The target is the methylated-DNA-[protein]-cysteine S-methyltransferase DNA binding domain-containing protein from Crenobacter cavernae.

Target sequence: MTLPNDFTARLAAQLAAVPEGRVVSYGQLSELAGRPRHARHVGQWLKHLPEASGLPWQRVVASDGTIPERGEGRADWQRMLLEEEGVPFKRDGRVDMTLARWIPEG

Starting nanobody (VHH) binder, numbered sequentially along the chain: EVQLVESGGGLVQAGGSLRLFCAASGFTFRDVMSAWLRQAPGKRREWVALINREGSASYADSVKDRFTISRDNAKNTVSLQMNSLKPEDTAIYFCARDGGNAGALWGQGTQVTVSS

The two are predicted to dock like this:
């Protein structure tokens, strides 16, 4: 997978700015990084991030608040991280995007 | 090889106590956030306690004031002291460490059964 370096740099910058207790969707992050409708590419970029990046990958969820199952307990770990940050969840297990979605100023 | 191995599970009467241990090989607990999660039959795996790199602990509401997570850097272990156990605490308990963007690395789990 080969994404332009300027896009991936903007993705990293935008993701780093997401505050504790807030989330963004894959599509929202794509738009913030300047390439709307690139949500699939954002997902692939996240999957291949180095462990040492320090980026808050847990703060990216589906637009409906779903945390996808990855078969390795990743969804359980992501949920734990978000719950510890105080992210609100609906009764069905999805993130409450109405309350939790980050709305950047500016 | 990076591994986590849980131990200390067993059968205990309600109101009793148990201490679980998680031993690490291939990494040092001091360098990573780690946690205990549990899975009861038919339920989603839920978090129980975590300890960050600085040694600060956080707990799920259902276990707060009854469970204590600790880290022993000299022995390279993380432990979970469980007091005032209830039948609702019956579950497989998993030790996990932060794997960064890849999620977590998990042990195989240890069974805790609390009888009334």
């Amino acid at each position: 997978m080969t994404l332009p370096n300027d896009f991936t740099a903007r993705l990293a910058a935008q993701l780093a700015a997401v505050p504790e207790g807030r989330v963004v969707s894959y599509g929202q992050l794509s738009e913030l990084a300047g390439r709307p409708r690139h949500a699939r590419h954002v997902g692939q970029w996240l999957k291949h991030l180095p462990e040492a990046s320090g980026l808050p990958w847990q703060r990216v969820v589906a637009s409906d608040g779903t945390i996808p199952e990855r078969g390795e307990g990743r969804a359980d770990w992501q949920r734990m991280l978000l719950e510890e940050e105080g992210v609100p969840f609906k009764r069905d297990g999805r993130v409450d995007m109405t309350l939790a979605r980050w709305i950047p100023e500016g | 090889e990076v591994q986590l191995v849980e131990s200390g599970g067993g059968l205990v009467q309600a109101g009793g106590s148990l201490r679980l241990f998680c031993a690490a090989s291939g990494f040092t607990f001091r360098d990573v956030m780690s946690a205990w999660l549990r899975q009861a039959p038919g339920k989603r795996r839920e978090w129980v306690a975590l300890i960050n790199r600085e040694g600060s602990a956080s707990y799920a509401d259902s276990v707060k004031d009854r469970f204590t997570i600790s880290r022993d850097n000299a022995k390279n272990t993380v432990s979970l002291q469980m007091n005032s156990l209830k039948p609702e605490d019956t579950a497989i308990y998993f030790c996990a460490r932060d794997g960064g963007n890849a999620g977590a690395l998990w042990g195989q789990g240890t069974q805790v059964t609390v009888s009334s």

No experiment stands behind the structures or binding outcomes described here; all are computed predictions.

## Variant 1: L50P and G103N

For the L50P and G103N variant, predicted binding to the target deteriorates sharply. In the starting binder, Leu50 of CDR2 rests against target Met80 and Glu84, while Gly103 of CDR3 grazes target Trp57, Arg74 and Trp77. The variant cannot be placed reliably on the target. Proline may distort its strand and asparagine may crowd the loop, but the two effects cannot be separated. The starting design remains the current lead.

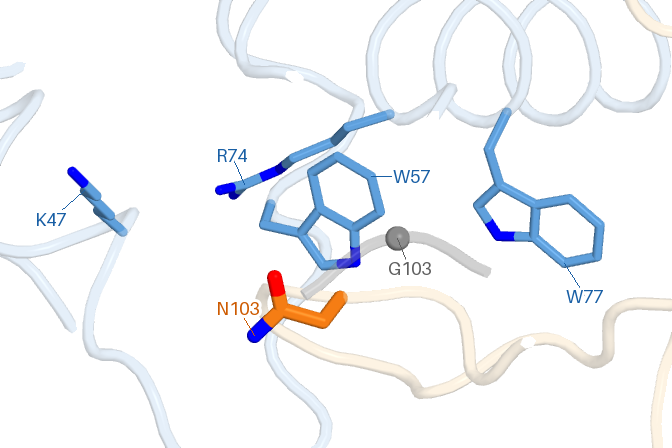
G103N near target Lys47, Trp57, Arg74 and Trp77, with the old residue in gray, the new one in orange and target residues in blue. Each close-up shows one of several predicted models, with close polar atoms joined by dashes; the text follows the consensus of the predictions, so the two can differ.

## Variant 2: G103F and A104G

If G103F and A104G are engineered into this binder, the target is expected to find it a much looser partner. Both CDR3 positions lie by target Trp77, with Ala104 making the firmer contact. No dependable complex emerges after the change. Glycine removes a methyl group from that contact and phenylalanine adds a large ring next door, so either could be responsible.

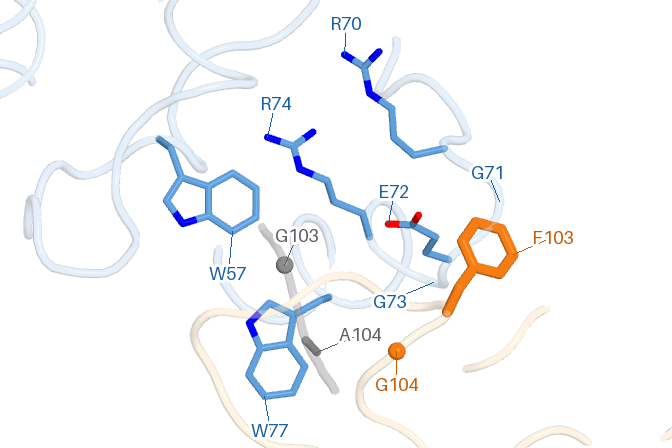
G103F and A104G laid onto the earlier design's pose, with target Trp57, Arg70 through Arg74, and Trp77.

## Variant 3: A35M

It is through A35M that the binder is modified, and its computed affinity falls steeply. Ala35, in CDR1, sits against Trp77 and Met80 on a target helix. Methionine is also hydrophobic, yet the variant has no well-defined placement. The likely inference is that this space accepts a methyl group but not a long side chain.

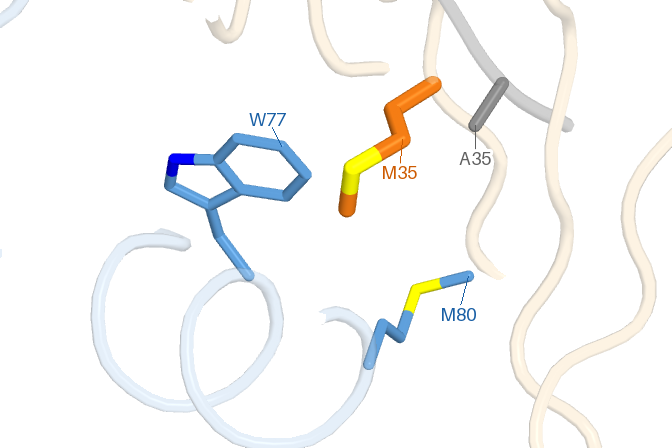
A35M beside target Trp77 and Met80.

## Variant 4: G99F and G103R

There is reason to expect that G99F with G103R makes binding weaker. These CDR3 glycines touch the target only lightly, Gly99 at Glu51 and Gly103 at Trp57, Arg74 and Trp77. The new contacts are uncertain. Bulky replacements could restrict the loop, and the added arginine might be repelled by target Arg74.

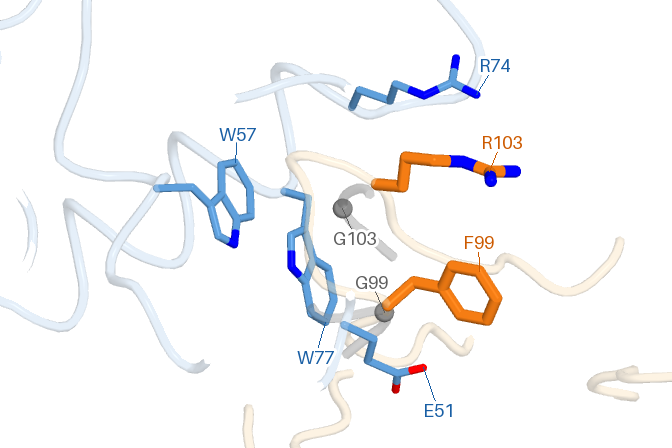
G99F and G103R with target Glu51, Trp57, Arg74 and Trp77.

## Variant 5: G99A

For the G99A variant, binding is predicted to improve. Ala99 only brushes target Glu51, just as the glycine does, but farther along CDR3 the backbone of Gly103 gains a hydrogen bond to target Trp77. Alanine permits fewer backbone conformations than glycine, so it may help indirectly by settling the loop into a useful shape. G99A is carried forward in the current lead.

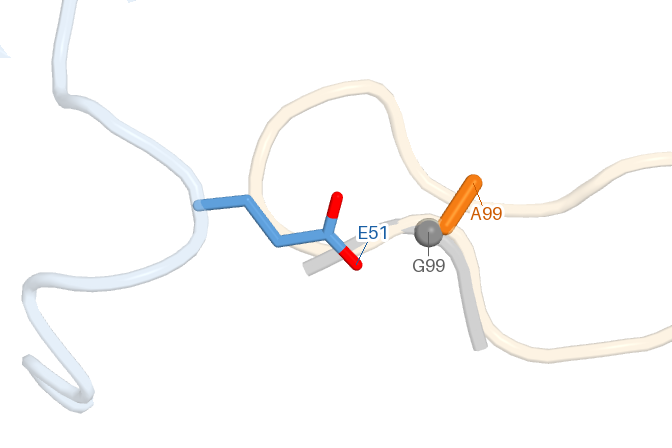
G99A near target Glu51.

## Variant 6: A96V and G103A

If A96V and G103A are introduced, the target is predicted to find the binder a far looser partner. In the current lead, both CDR3 residues engage target Trp77, Ala96 by packing and Gly103 through its backbone hydrogen bond. The variant yields no trustworthy arrangement. Both additions are small, which suggests that at least one of these positions has very little tolerance.

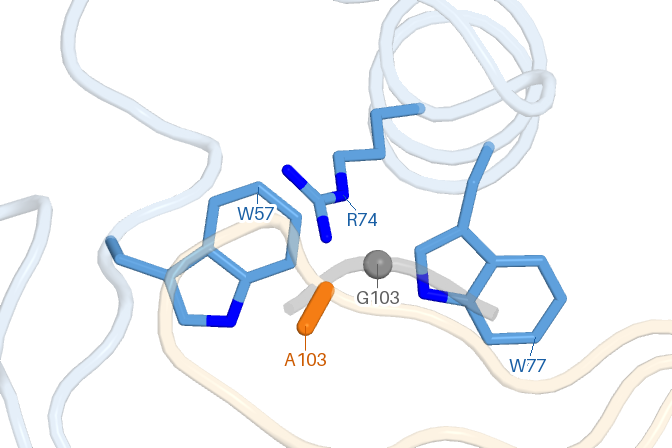
G103A with target Trp57, Arg74 and Trp77.

## Variant 7: G103I

The binder is modified through G103I alone, and its predicted affinity drops greatly. The backbone of Gly103 bonds to target Trp77, whereas the isoleucine variant has no reliable binding geometry. This single mutation shows that position 103 is sensitive in its own right. A branched side chain may collide with the target, or the loop may need a conformation that only glycine adopts easily.

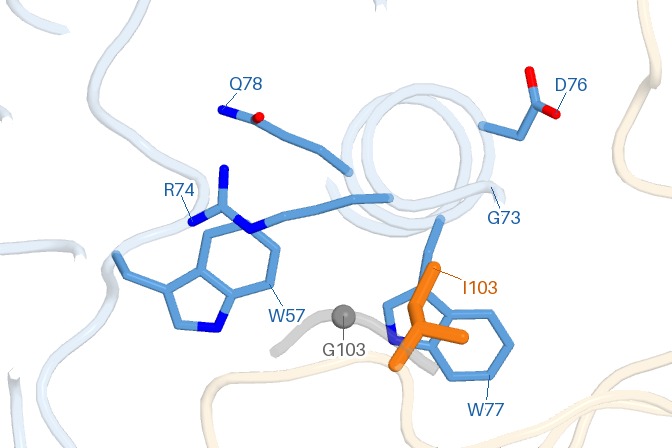
G103I laid onto the earlier design's pose, among target residues including Trp57, Arg74 and Trp77.

## Variant 8: A102G and A104S

There is reason to expect that A102G with A104S makes binding much weaker. In CDR3, Ala102 skims target Arg74 and Ala104 lies against target Trp77. Where their replacements sit is unclear. Glycine could loosen the loop, while serine brings a polar hydroxyl to a contact that is probably better served by carbon.

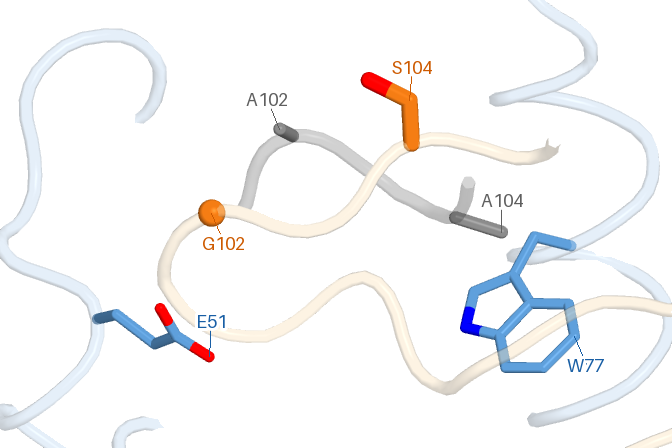
A102G and A104S laid onto the earlier design's pose, with target Glu51 and Trp77.

## Variant 9: N101L and A104V

For the N101L and A104V variant, predicted binding persists essentially unchanged. Asn101 in CDR3 contacts target Leu49 and Trp57, hydrogen-bonds to the Leu49 backbone, and bonds through its own backbone to target Arg74. Leucine exchanges all this for packing against target His48, while Val104 keeps the contact with target Trp77.

Elsewhere, binder Leu37 and Arg45 lose their packing against target Trp77 and Asp76, respectively, and binder Asp98 loses its hydrogen bond to Trp77. The contacts do not make clear what offsets these losses. Neither mutation is kept.

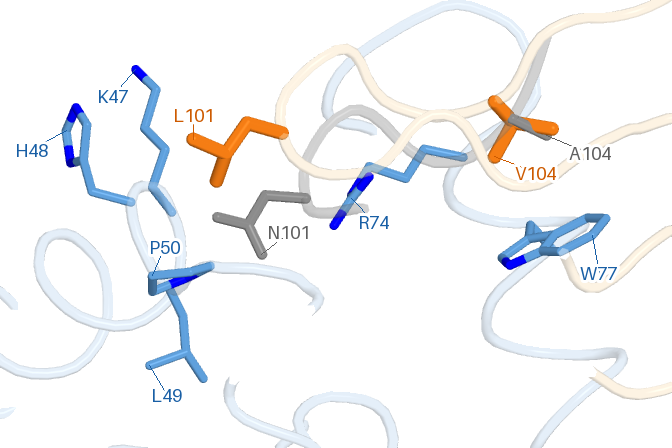
N101L and A104V, with the old binder laid onto the new pose, beside target Lys47 through Pro50, Arg74 and Trp77.

## Variant 10: L50W and A99F

If L50W and A99F are built into the current lead, a much looser complex is expected. Binder Leu50 lies against target Met80 and Glu84, and binder Ala99 is just within reach of target Glu51. With large aromatic rings at both positions, no convincing fit is found. Crowding at the helix and disturbance of CDR3 are both plausible.

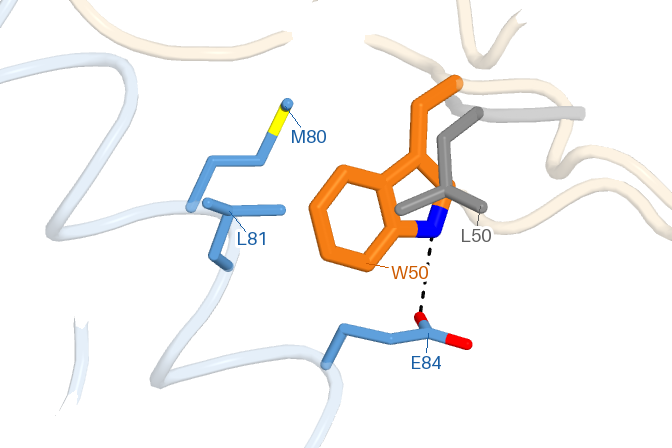
L50W with target Met80, Leu81 and Glu84.

## Variant 11: S58H and A104M

It is through S58H and A104M that the binder is altered, and its modelled affinity falls sharply. Ser58 in CDR2 hydrogen-bonds to target Glu84 and packs against it, while binder Ala104 meets target Trp77. The variant's placement is unreliable. Histidine may fail to reproduce the short reach of the serine hydroxyl, and methionine may be too long to fit beside the tryptophan.

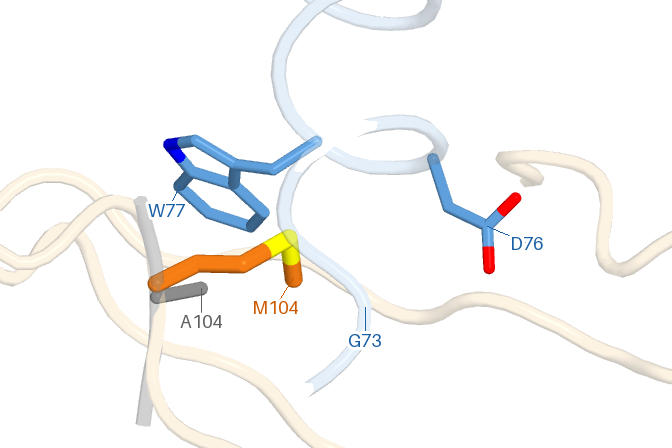
A104M laid onto the earlier design's pose, with target Gly73, Asp76 and Trp77.

## Variant 12: L50Y

There is reason to expect that L50Y makes binding weaker. Leucine at this CDR2 position contacts both Met80 and Glu84 of the target. Tyrosine stays against Glu84 and adds a hydrogen bond to it, but loses Met80. The nonpolar contact appears to be worth more than the new bond, perhaps because polar groups must give up water to pair with each other.

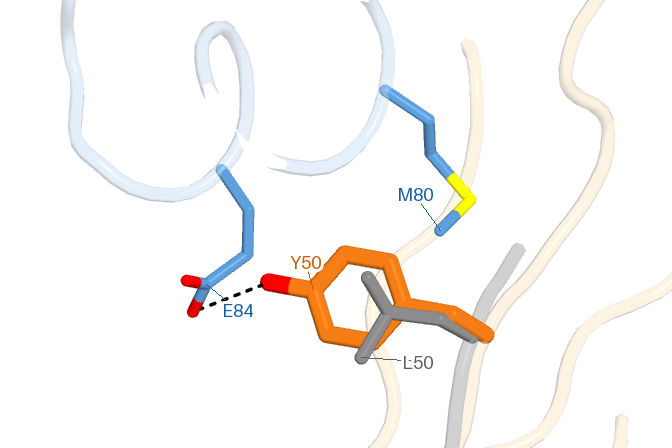
L50Y beside target Met80 and Glu84.

## Variant 13: G100K and G103E

For the G100K and G103E variant, computed binding deteriorates severely. Both CDR3 glycines make backbone hydrogen bonds, Gly100 to target Trp57 and Gly103 to target Trp77. Long, charged side chains may prevent such a close approach, although the variant's structure is too uncertain to confirm this. Given the sensitivity of position 103, the result says little about position 100 alone.

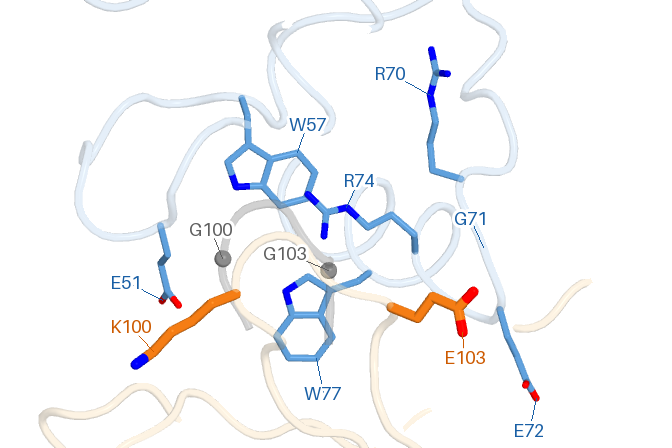
G100K and G103E among target residues including Glu51, Trp57, Arg74 and Trp77.

## Variant 14: N52K

If N52K is engineered into this binder, the target is predicted to find it a tighter partner. Asn52 in CDR2 has no consistent contact with the target, whereas the longer lysine just reaches target Glu84. The contact is light, but opposite charges attract without close packing, which may explain the gain. N52K joins G99A in the current lead.

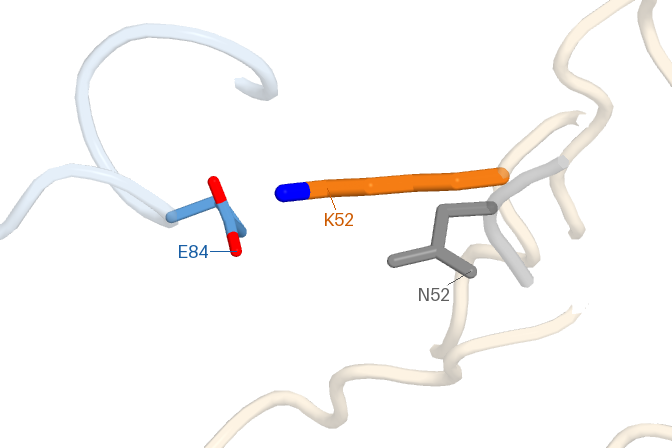
N52K near target Glu84.

## Variant 15: D98G and A104V

The binder is modified through D98G and A104V, and its predicted affinity rises. Asp98 in CDR3 packs against target Trp77 and hydrogen-bonds to it, but also places a negative charge near target Glu51. Glycine removes that charge and retains only a faint contact with Trp77. Val104 keeps the alanine's contact with Trp77 and extends to target Arg74.

Binder Leu37 and Arg45 again lose their packing against target Trp77 and Asp76, and binder Asn101 loses a hydrogen bond to the backbone of target Lys47. Relief of repulsion, broader packing by valine, or both may outweigh these costs. The two mutations enter the current lead together.

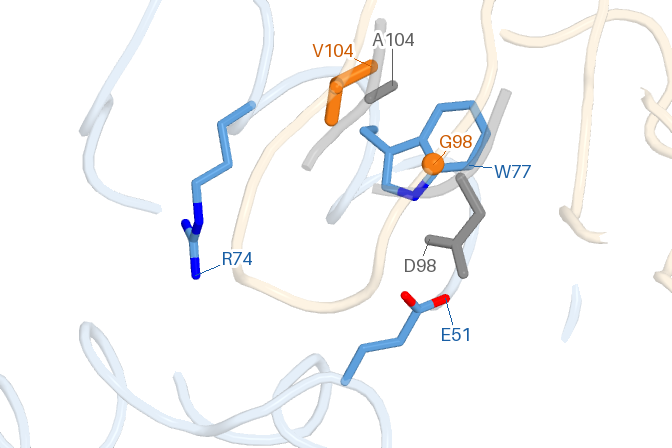
D98G and A104V with target Glu51, Arg74 and Trp77.

## Variant 16: A35L

There is reason to expect that A35L makes binding far weaker. Binder Ala35 fits against target Trp77 and Met80, but leucine, like methionine before it, leaves no credible model of the complex. The similar behavior of a branched and an unbranched hydrophobic side chain points to size as the limit.

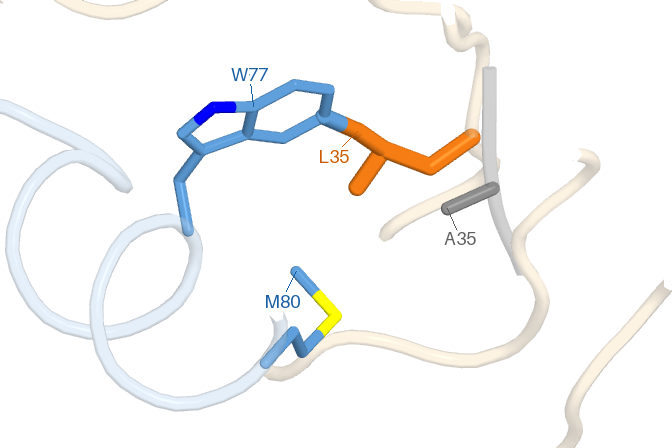
A35L beside target Trp77 and Met80.

## Variant 17: S58I and R97N

For the S58I and R97N variant, binding is predicted to deteriorate greatly. Binder Ile58 still touches target Glu84 but lacks the hydroxyl that bonds to it. Position 97 in CDR3 only grazes target Trp77, before and after. In the framework, Leu37, Arg44 and Trp47 lose packing against target Met80, Arg79 and Glu83, respectively. This suggests a wider shift along the helix, which either mutation could cause.

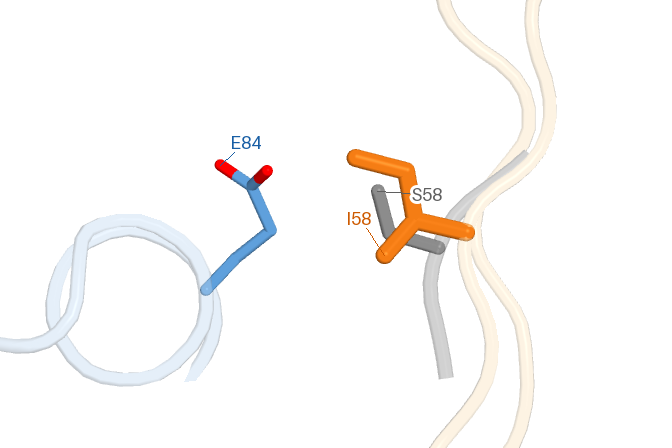
S58I beside target Glu84.

## Variant 18: N101E

If N101E is introduced, the target is expected to hold the binder about as tightly as before. Asn101 in CDR3 rests against target Trp57 and hydrogen-bonds to target Arg74 and the Leu46 backbone. Glutamate keeps the Trp57 contact, bonds to the backbone of target Lys47 instead, and packs against Arg74 with a salt bridge. That bridge replaces an existing polar interaction, which may be why it brings no clear gain. The mutation is not kept.

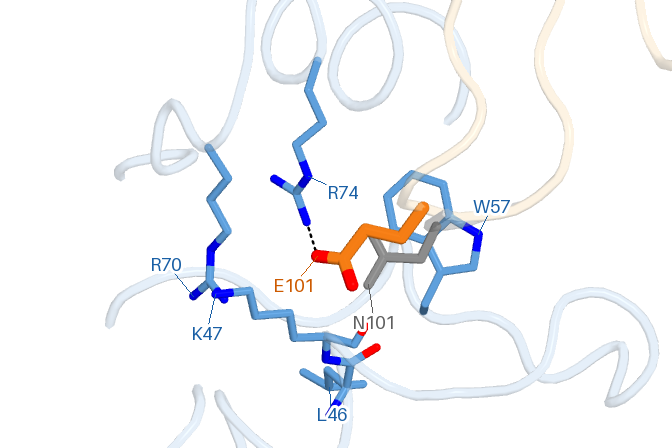
N101E with target Leu46, Lys47, Trp57, Arg70 and Arg74.

## The resulting design and its interface

The best design overall carries N52K, D98G, G99A and A104V. It is predicted to bind far better than the starting nanobody, and its interface is modelled with confidence.

Final sequence: EVQLVESGGGLVQAGGSLRLFCAASGFTFRDVMSAWLRQAPGKRREWVALIKREGSASYADSVKDRFTISRDNAKNTVSLQMNSLKPEDTAIYFCARGAGNAGVLWGQGTQVTVSS

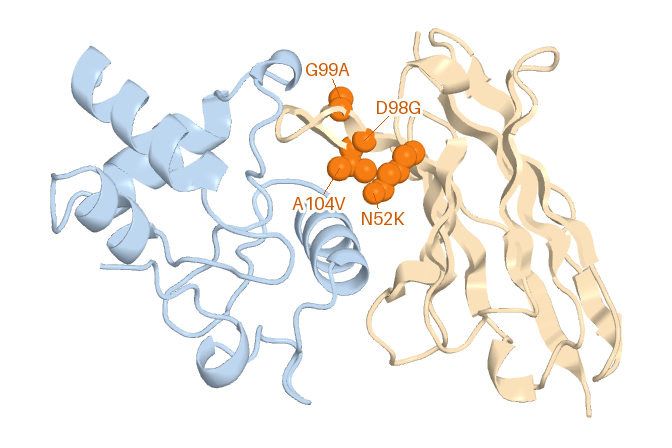
The whole final complex, with the target in pale blue, the binder in pale orange and the side chains that differ from the start as orange spheres.

The predictions favor a binder that fits closely around target Trp77 and Met80. Binder Met33, Ala35, Ala96 and Val104 supply nonpolar contacts to the tryptophan, while Ala35, Leu37, Trp47 and Leu50 meet the methionine. Alanine is preferred at position 35, leucine at 50 and glycine at 103. Within CDR3, alanine at 99 and the pairing of Gly98 with Val104 are also favored.

The target's acidic residues are best matched by positive charges and hydrogen-bond donors. In the final model, binder Arg45 forms a salt bridge with Asp76 and binder Lys52 forms one with Glu84, while binder Trp47 and Ser58 bond to Glu83 and Glu84, respectively. Binder Trp106 bonds to the backbone of target Glu72, and position 101 accepts either asparagine or glutamate beside target Trp57 and Arg74.

The predictions argue most clearly against enlarging binder positions 35 and 103, and against trading the Leu50 contact with target Met80 for a hydrogen bond. Replacing Ser58, enlarging Ala96 or Gly100, and placing glycine, serine or methionine at 104 also look unfavorable, although that evidence comes only from paired mutations.